The target is the lipopolysaccharide export protein LptA from Rhodobacterales: MNKAVIFGLVGWAFIGVAIAQQGATGFGSVVADREKPIEISADQLAINDETGVTEFSGMVEILQGDLSLNADFVQATYTPGSGAIETLLATGEVILRSGEDEAKADRAEYAVDSDQIIMTGNVFVRQAGNNLSAERAEINLETGAATLSGRVKTVLGTGDD

The starting design is an 80-residue minibinder: SGIPYHVTMRLYPGQGPEDYFRSLQEVQAQMLRQLEELFRRGGVSEEEYRRELERIERNFNKAFDHAMRAYLAELEAEQQ

A model of the two together, with the target as the first chain:
Amino acid sequence: MNKAVIFGLVGWAFIGVAIAQQGATGFGSVVADREKPIEISADQLAINDETGVTEFSGMVEILQGDLSLNADFVQATYTPGSGAIETLLATGEVILRSGEDEAKADRAEYAVDSDQIIMTGNVFVRQAGNNLSAERAEINLETGAATLSGRVKTVLGTGDD
Amino acid sequence: SGIPYHVTMRLYPGQGPEDYFRSLQEVQAQMLRQLEELFRRGGVSEEEYRRELERIERNFNKAFDHAMRAYLAELEAEQQ
């Protein structure tokens, strides 16, 4: 009586890359210090005639504590009557940095009163040796949490070290 | 304008209207000093200098007027 040899079937399995619609990660080791001054440097400051908003252009840099943002253009909106900053809208090769972490996008909106940054357009985040791409990132500066959404992927080039 | 100034505006999250006005005045002063230096070095003509000076003053006067009107409206609402 001969034992039958069982041959394993080698199936062709196409491993579909699941495009995650949303991902979560950390960003920065620092919760933004809302008591620290916001420093905006640029080549130009102008006032938009129709809206009254303040426009910074040319190698714009925003600094607050450990947080830095670079962009080509920043538009600042202030709360009427108080002079408090409401939002900072950055466009043009936006680069956000906090500690060892870096995020890039076409556009970023910093809602100062809610400690939130929303980055959109070709978003890339480097965090803890991970490189991620997405269409959008929402960064909560109070908690250091980042939520990525829209075709979230891990990108080659993560460091081994 | 095509003049590449280098200005820094400092803002405080808890600031009041007086702090905002002061920060605007400081940026204006930075631009005016840099324009005067450029003119003194021959980097712009007298016509370009006057035109740019008027542009700077006009732009900052718009910022001051907008901020002041908003502040005064807030004060009037509080007195109701």

The site on LptA centres on a strand running from I38 to I47, with F56, Y78 and the loops around R34–P37, D49–T51 and P80–I85 nearby. The binder lays its own strand alongside, with V7, M9 and L11 making backbone hydrogen bonds to the target's A42, I40 and I38. Its first helix meets the target's L45, Y78, S82 and G83, and its second lies across L45, I47, D49, P80 and G81.

All structures and binding effects here are model predictions, so experiments might show something different. Each round edits the incumbent, the best design so far, and is compared with it.

What happens with M9A, in the middle of the binder's strand? Predicted binding is weaker, and the starting design stays. Alanine keeps both the backbone hydrogen bond to the target's I40 and the contact with F56, so the partners alone do not explain the loss. A methyl group probably fills much less of the hydrophobic space beside that ring than methionine does.

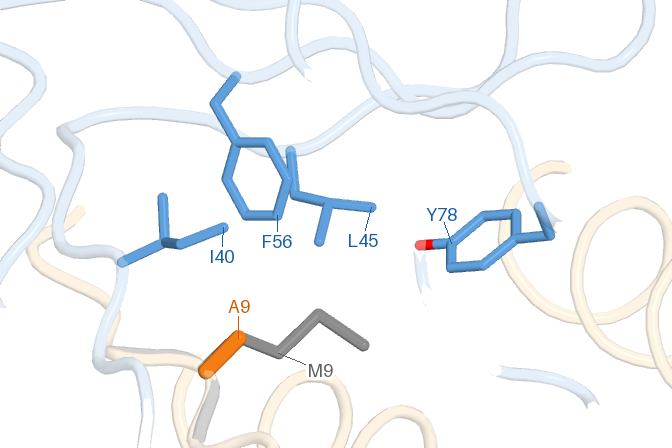
M9A is shown with the old side chain in gray, the new one in orange and the target's I40, L45, F56 and Y78 in blue. Only one of the repeated predictions is pictured each time, with dashes for its possible hydrogen bonds; the text counts only contacts that most of the models share.

How does L11V, at the end of the same strand, fare? Predicted binding is about the same, and the edit is not kept. Like leucine, valine bonds through its backbone to the target's I38 and rests against I85. Elsewhere, the binder's P13 picks up K36 and its N59 picks up I47, to no net benefit. A smaller hydrophobic side chain seems adequate here.

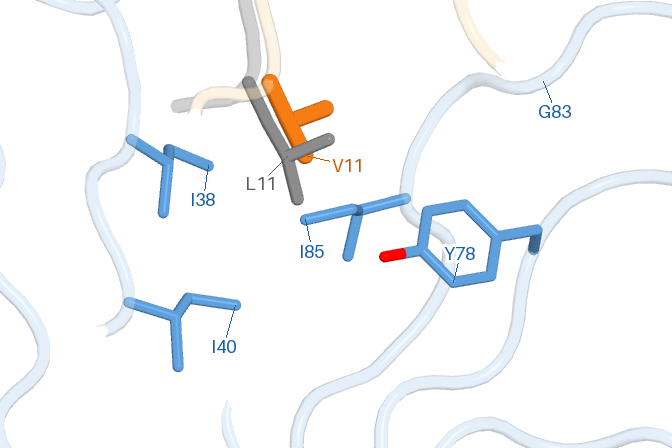
L11V is shown near the target's I38, I40, Y78, G83 and I85.

What does Y5F do in the loop leading into the strand? It leaves predicted binding essentially unchanged, so tyrosine remains. Tyrosine lies against the target's Q44, whereas phenylalanine gives up that contact and makes a backbone hydrogen bond with D43. The exchange appears even, and the tyrosine hydroxyl looks dispensable.

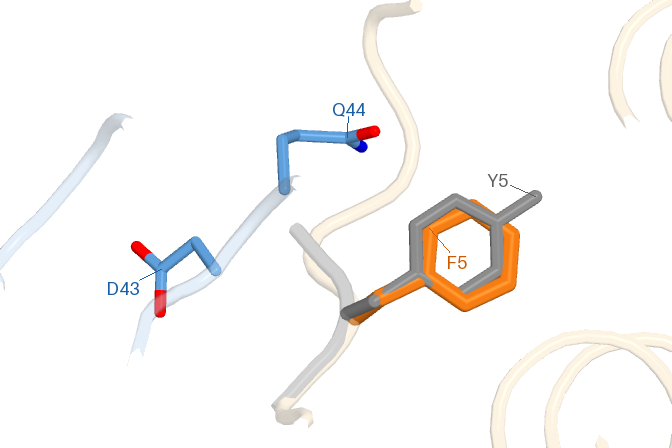
Y5F is shown beside the target's D43 and Q44.

What follows from N59M, on the second helix? Predicted binding is stronger, and this design becomes the incumbent. Asparagine only grazes the target's A46 and I47, while methionine settles against both. A longer, flexible, nonpolar side chain plausibly suits this hydrophobic stretch better than a short amide.

Other contacts shift too. The binder's F60 moves its contact from L45 to I47, P13 meets I38, and H66 meets T51. Its R55 loses a hydrogen bond to Q44, and E74 loses touch with G81.

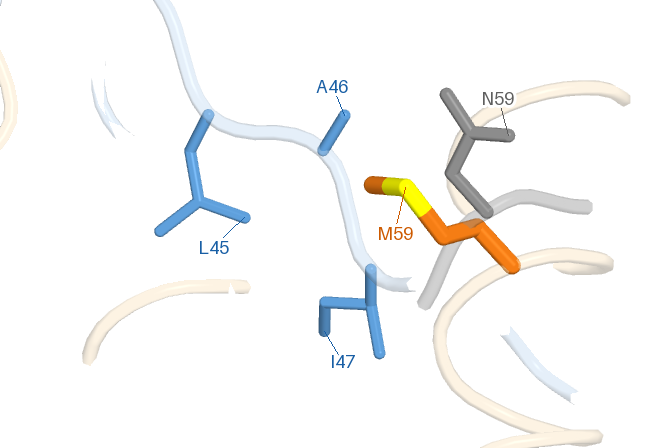
N59M is shown with the target's L45, A46 and I47.

How does L11I+V27I, spanning the strand and the first helix, compare? Weaker binding is predicted, and neither edit is kept. In the incumbent, the binder's L11 touches the target's Y78 as well as I85. Isoleucine retains I85 and the backbone bond to I38 but loses Y78. At position 27, isoleucine makes firm contact with L45, which valine only brushes. The binder's P13 also leaves I38, while E74 regains G81.

Poorer fit at position 11 or crowding at 27 could be responsible. Branching near the backbone is an incomplete explanation, since valine shares that shape and is tolerated at 11 in the starting design.

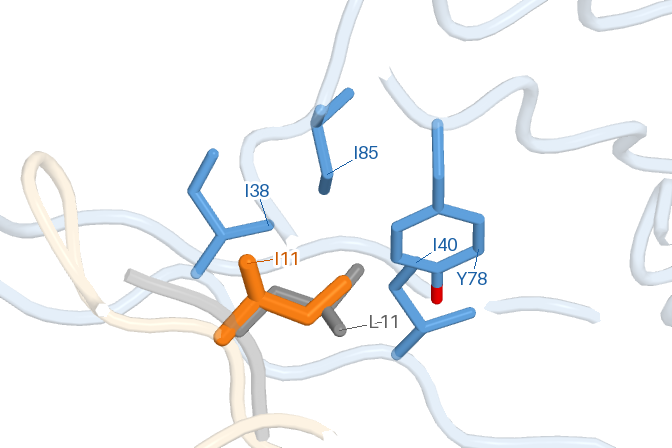
L11I is shown among the target's I38, I40, Y78 and I85.

What comes of Y20R, on the first helix? Predicted binding holds steady, and the incumbent stands. Arginine lies against the target's Y78 and G83 just as tyrosine does, perhaps because its long stem and flat tip can stand in for a ring. The binder's V7, T8 and M9 gain contacts with L45, E39 and T54, respectively, while A70 loses P80. Position 20 apparently need not be aromatic.

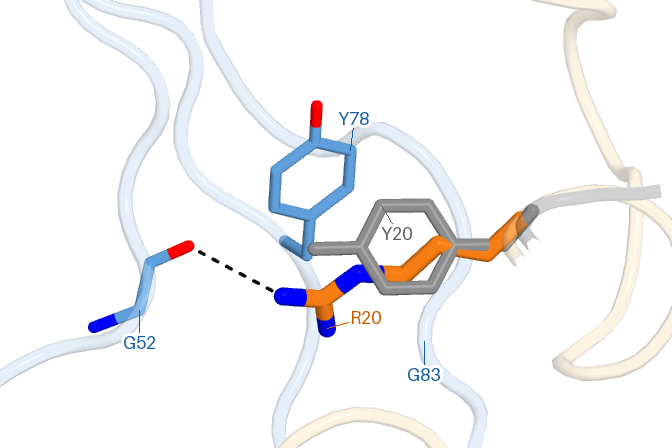
Y20R is shown near the target's G52, Y78 and G83.

Where does L11M leave the design? Predicted binding stays level, so leucine is retained. Methionine preserves the backbone bond to the target's I38 and the contacts with Y78 and I85, and also reaches I40. That added reach brings no clear gain, possibly because confining a more flexible side chain has its own cost.

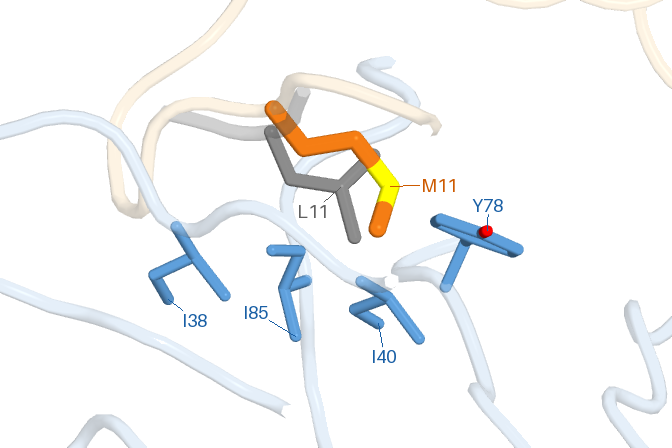
L11M is shown with the target's I38, I40, Y78 and I85.

What is the effect of Y20H+A70Q, one edit on each helix? The pair gives stronger predicted binding, and both edits pass into the new incumbent. Histidine keeps tyrosine's contacts with the target's Y78 and G83, and glutamine keeps alanine's with P80. The new interactions arise elsewhere: the binder's V7 meets L45, Q15 meets A84, and H66 forms a hydrogen bond to the backbone of T51.

A smaller ring at 20 and a longer side chain at 70 may let the helices seat more closely against the target's loops. Neither edit is tested alone, so the credit belongs to the pair.

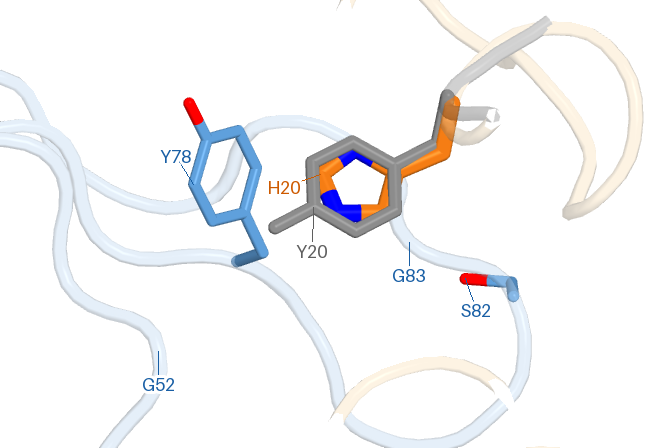
Y20H is shown beside the target's G52, Y78, S82 and G83.

What about M59V+F60L, at neighbouring positions on the second helix? Predicted binding is far weaker, and the incumbent stays. Valine still touches the target's A46 but loses methionine's contact with I47. Leucine makes no lasting contact with the target, where phenylalanine rests on I47. The binder's V7 also parts from L45. Both replacements are hydrophobic, which suggests that size and reach matter too: shrinking the two side chains together leaves I47 less covered.

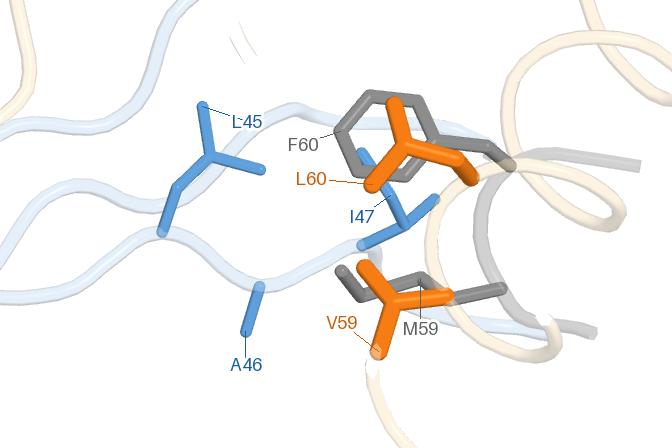
M59V+F60L is shown with the target's L45, A46 and I47.

How does the design respond to M31D+F60I, on the first and second helices? The prediction is for much weaker binding, and both edits are dropped. The binder's M31 only skims the target's L45, and aspartate has no stable contact at all. Isoleucine at 60 gives up I47.

The binder's I3 and Y5 also lose their backbone hydrogen bonds to Q44 and D43, and V7 loses L45. New contacts from H6 to A42, M59 to L45 and K62 to I47 do not compensate. A charge in hydrophobic surroundings may disturb the helix packing, and the missing ring may add to the damage, but their shares cannot be separated.

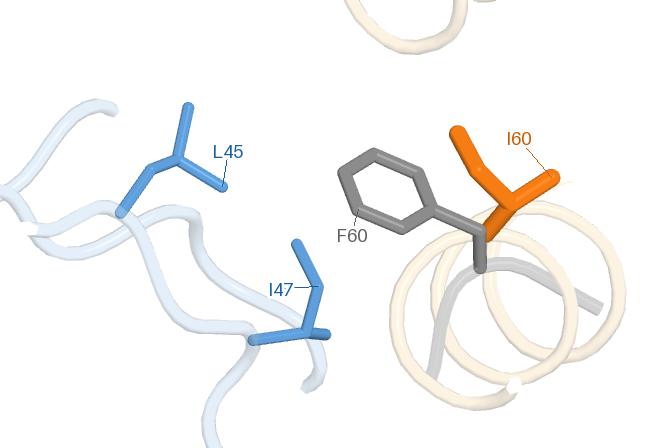
F60I is shown near the target's L45 and I47.

What results from R10T+E74R, in the strand and late in the second helix? There is little change in predicted binding, and the pair is not adopted. The binder's R10 lies against the target's P37 and E39 and forms a salt bridge with E39, whereas threonine only brushes P37, I38 and E39. Arginine at 74 keeps glutamate's contact with G81 and adds S82, while the binder's Q15 stops resting against G83 and A84. Either the salt bridge is worth little or the other edit offsets its loss.

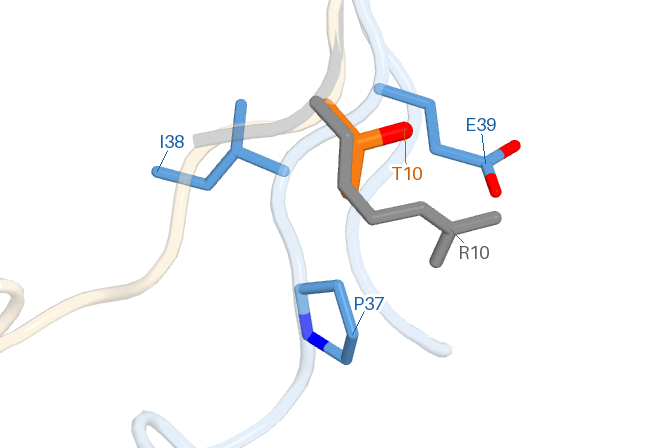
R10T is shown alongside the target's P37, I38 and E39.

How does F60M+Y71W, both on the second helix, turn out? Binding is predicted to be weaker, leaving the incumbent in place. Methionine makes only glancing contact with the target's I47, where phenylalanine sits firmly. Tryptophan at 71 lies against G81, which tyrosine hardly reaches, and the binder's Q15 no longer leans on G83.

Every replacement of F60 loosens its contact with I47 and accompanies a predicted loss. That points to a preference for the broad ring, although each comes with a second edit.

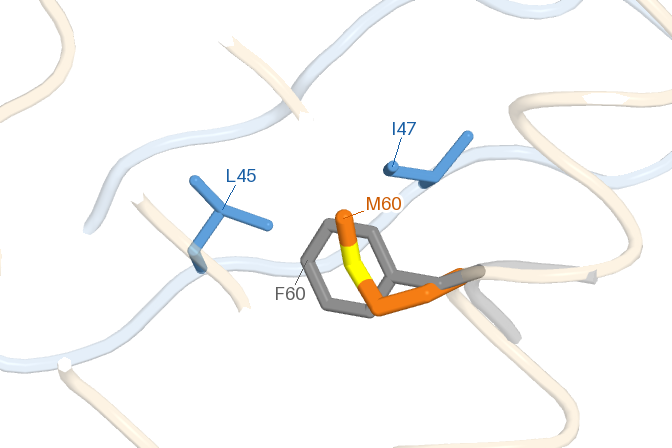
F60M is shown with the target's L45 and I47.

What do the strand and first helix make of V7R+H20D? Predicted binding is far weaker, and the pair is discarded. In the incumbent, V7 bonds to the backbone of the target's A42 and touches L45, while H20 rests on Y78 and G83. The variant has no reliably predicted binding arrangement, so its contacts cannot be read. Arginine may be too bulky and polar beside L45, or aspartate a poor partner for Y78. Since arginine is tolerated at 20, charge as such is unlikely to be the problem at that position.

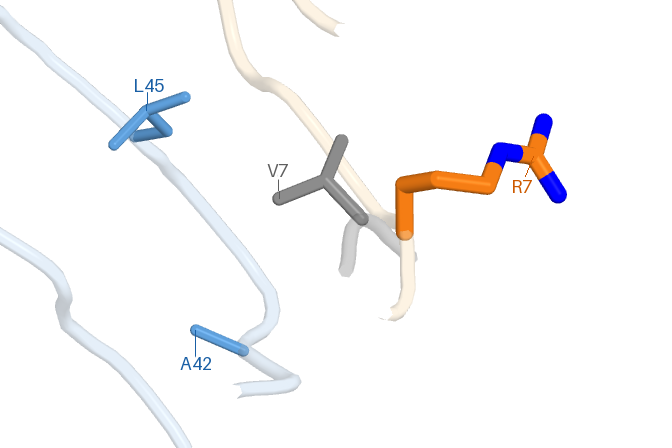
V7R is shown near the target's A42 and L45.

What does P13E bring to the loop after the strand? Weaker predicted binding, so proline stays. Proline only lightly touches the target's R34, E35, K36 and Q64, and glutamate finds no steady partner despite the positive charges nearby. The binder's Y12 loses P37, Q15 loses its hydrogen bond to the backbone of G83, and L11 trades Y78 for side-chain contacts with I38 and I40. Proline's rigidity probably holds the loop in a shape that positions its neighbours.

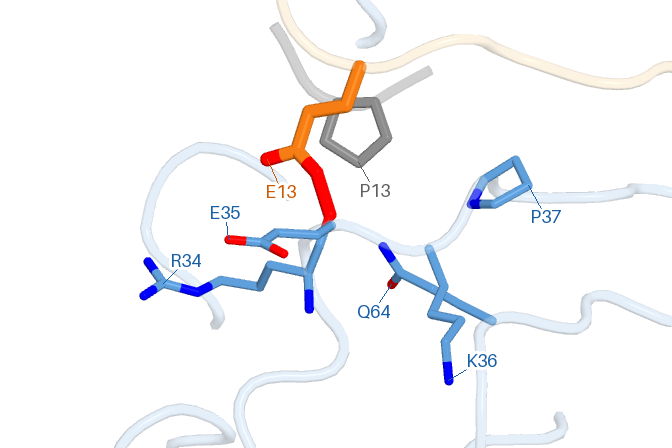
P13E is shown with the target's R34, E35, K36, P37 and Q64.

How does R10I, in the strand, compare? Predicted binding barely moves, and arginine is kept. Isoleucine gives up the salt bridge to the target's E39 and only grazes P37, I38 and E39. With no second edit to compensate, this suggests that the salt bridge adds little, as is common for charge pairs exposed to water.

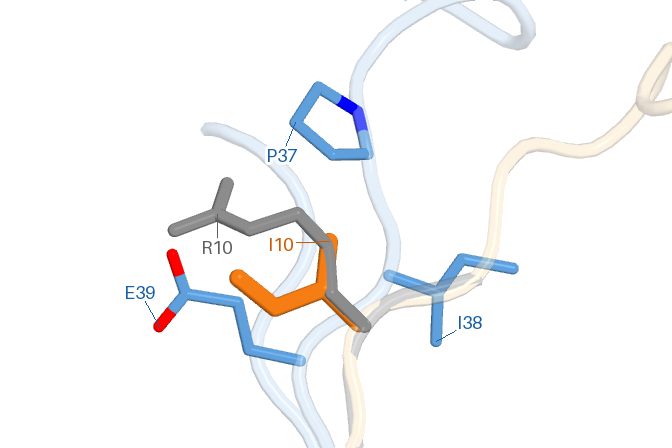
R10I is shown beside the target's P37, I38 and E39.

The best design overall carries Y20H+N59M+A70Q. Its interface is confidently modelled, and its predicted binding is far stronger than that of the starting design.

Its sequence is: SGIPYHVTMRLYPGQGPEDHFRSLQEVQAQMLRQLEELFRRGGVSEEEYRRELERIERMFNKAFDHAMRQYLAELEAEQQ

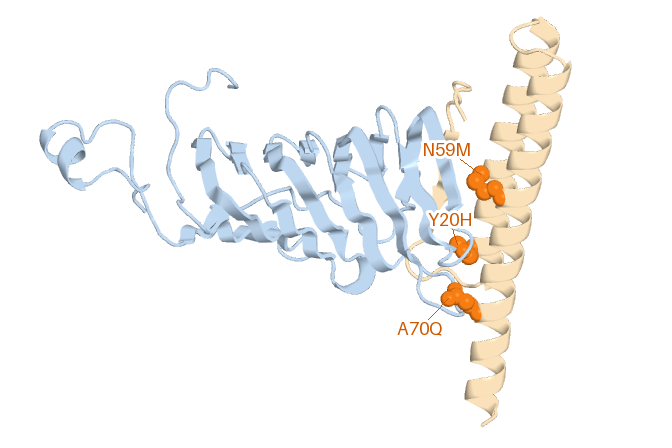
The whole final complex is shown with the target in pale blue, the binder in pale orange and the side chains that differ from the start as orange spheres.

For this target, the predictions favor a binder strand paired with the target's I38, I40 and A42, backed by hydrophobic side chains. Valine at binder position 7 sits beside L45, methionine at 9 does better than alanine against F56, and leucine, valine or methionine serves at 11 near I85. On the second helix, they favor large nonpolar residues over the target's A46 and I47, with methionine at 59 and, less directly shown, phenylalanine at 60. Histidine at 20 and glutamine at 70 are favored together against Y78, G83 and P80, as is proline at 13 in the loop.

There is more freedom at binder positions 5 and 10, and the salt bridge to the target's E39 appears optional. The predictions argue against shrinking position 9, shrinking 59 and 60 together, or exchanging P13 for glutamate. They also counsel caution with L11I+V27I, and with arginine at 7 or aspartate at 20 or 31, though those charged residues are seen only in combined edits.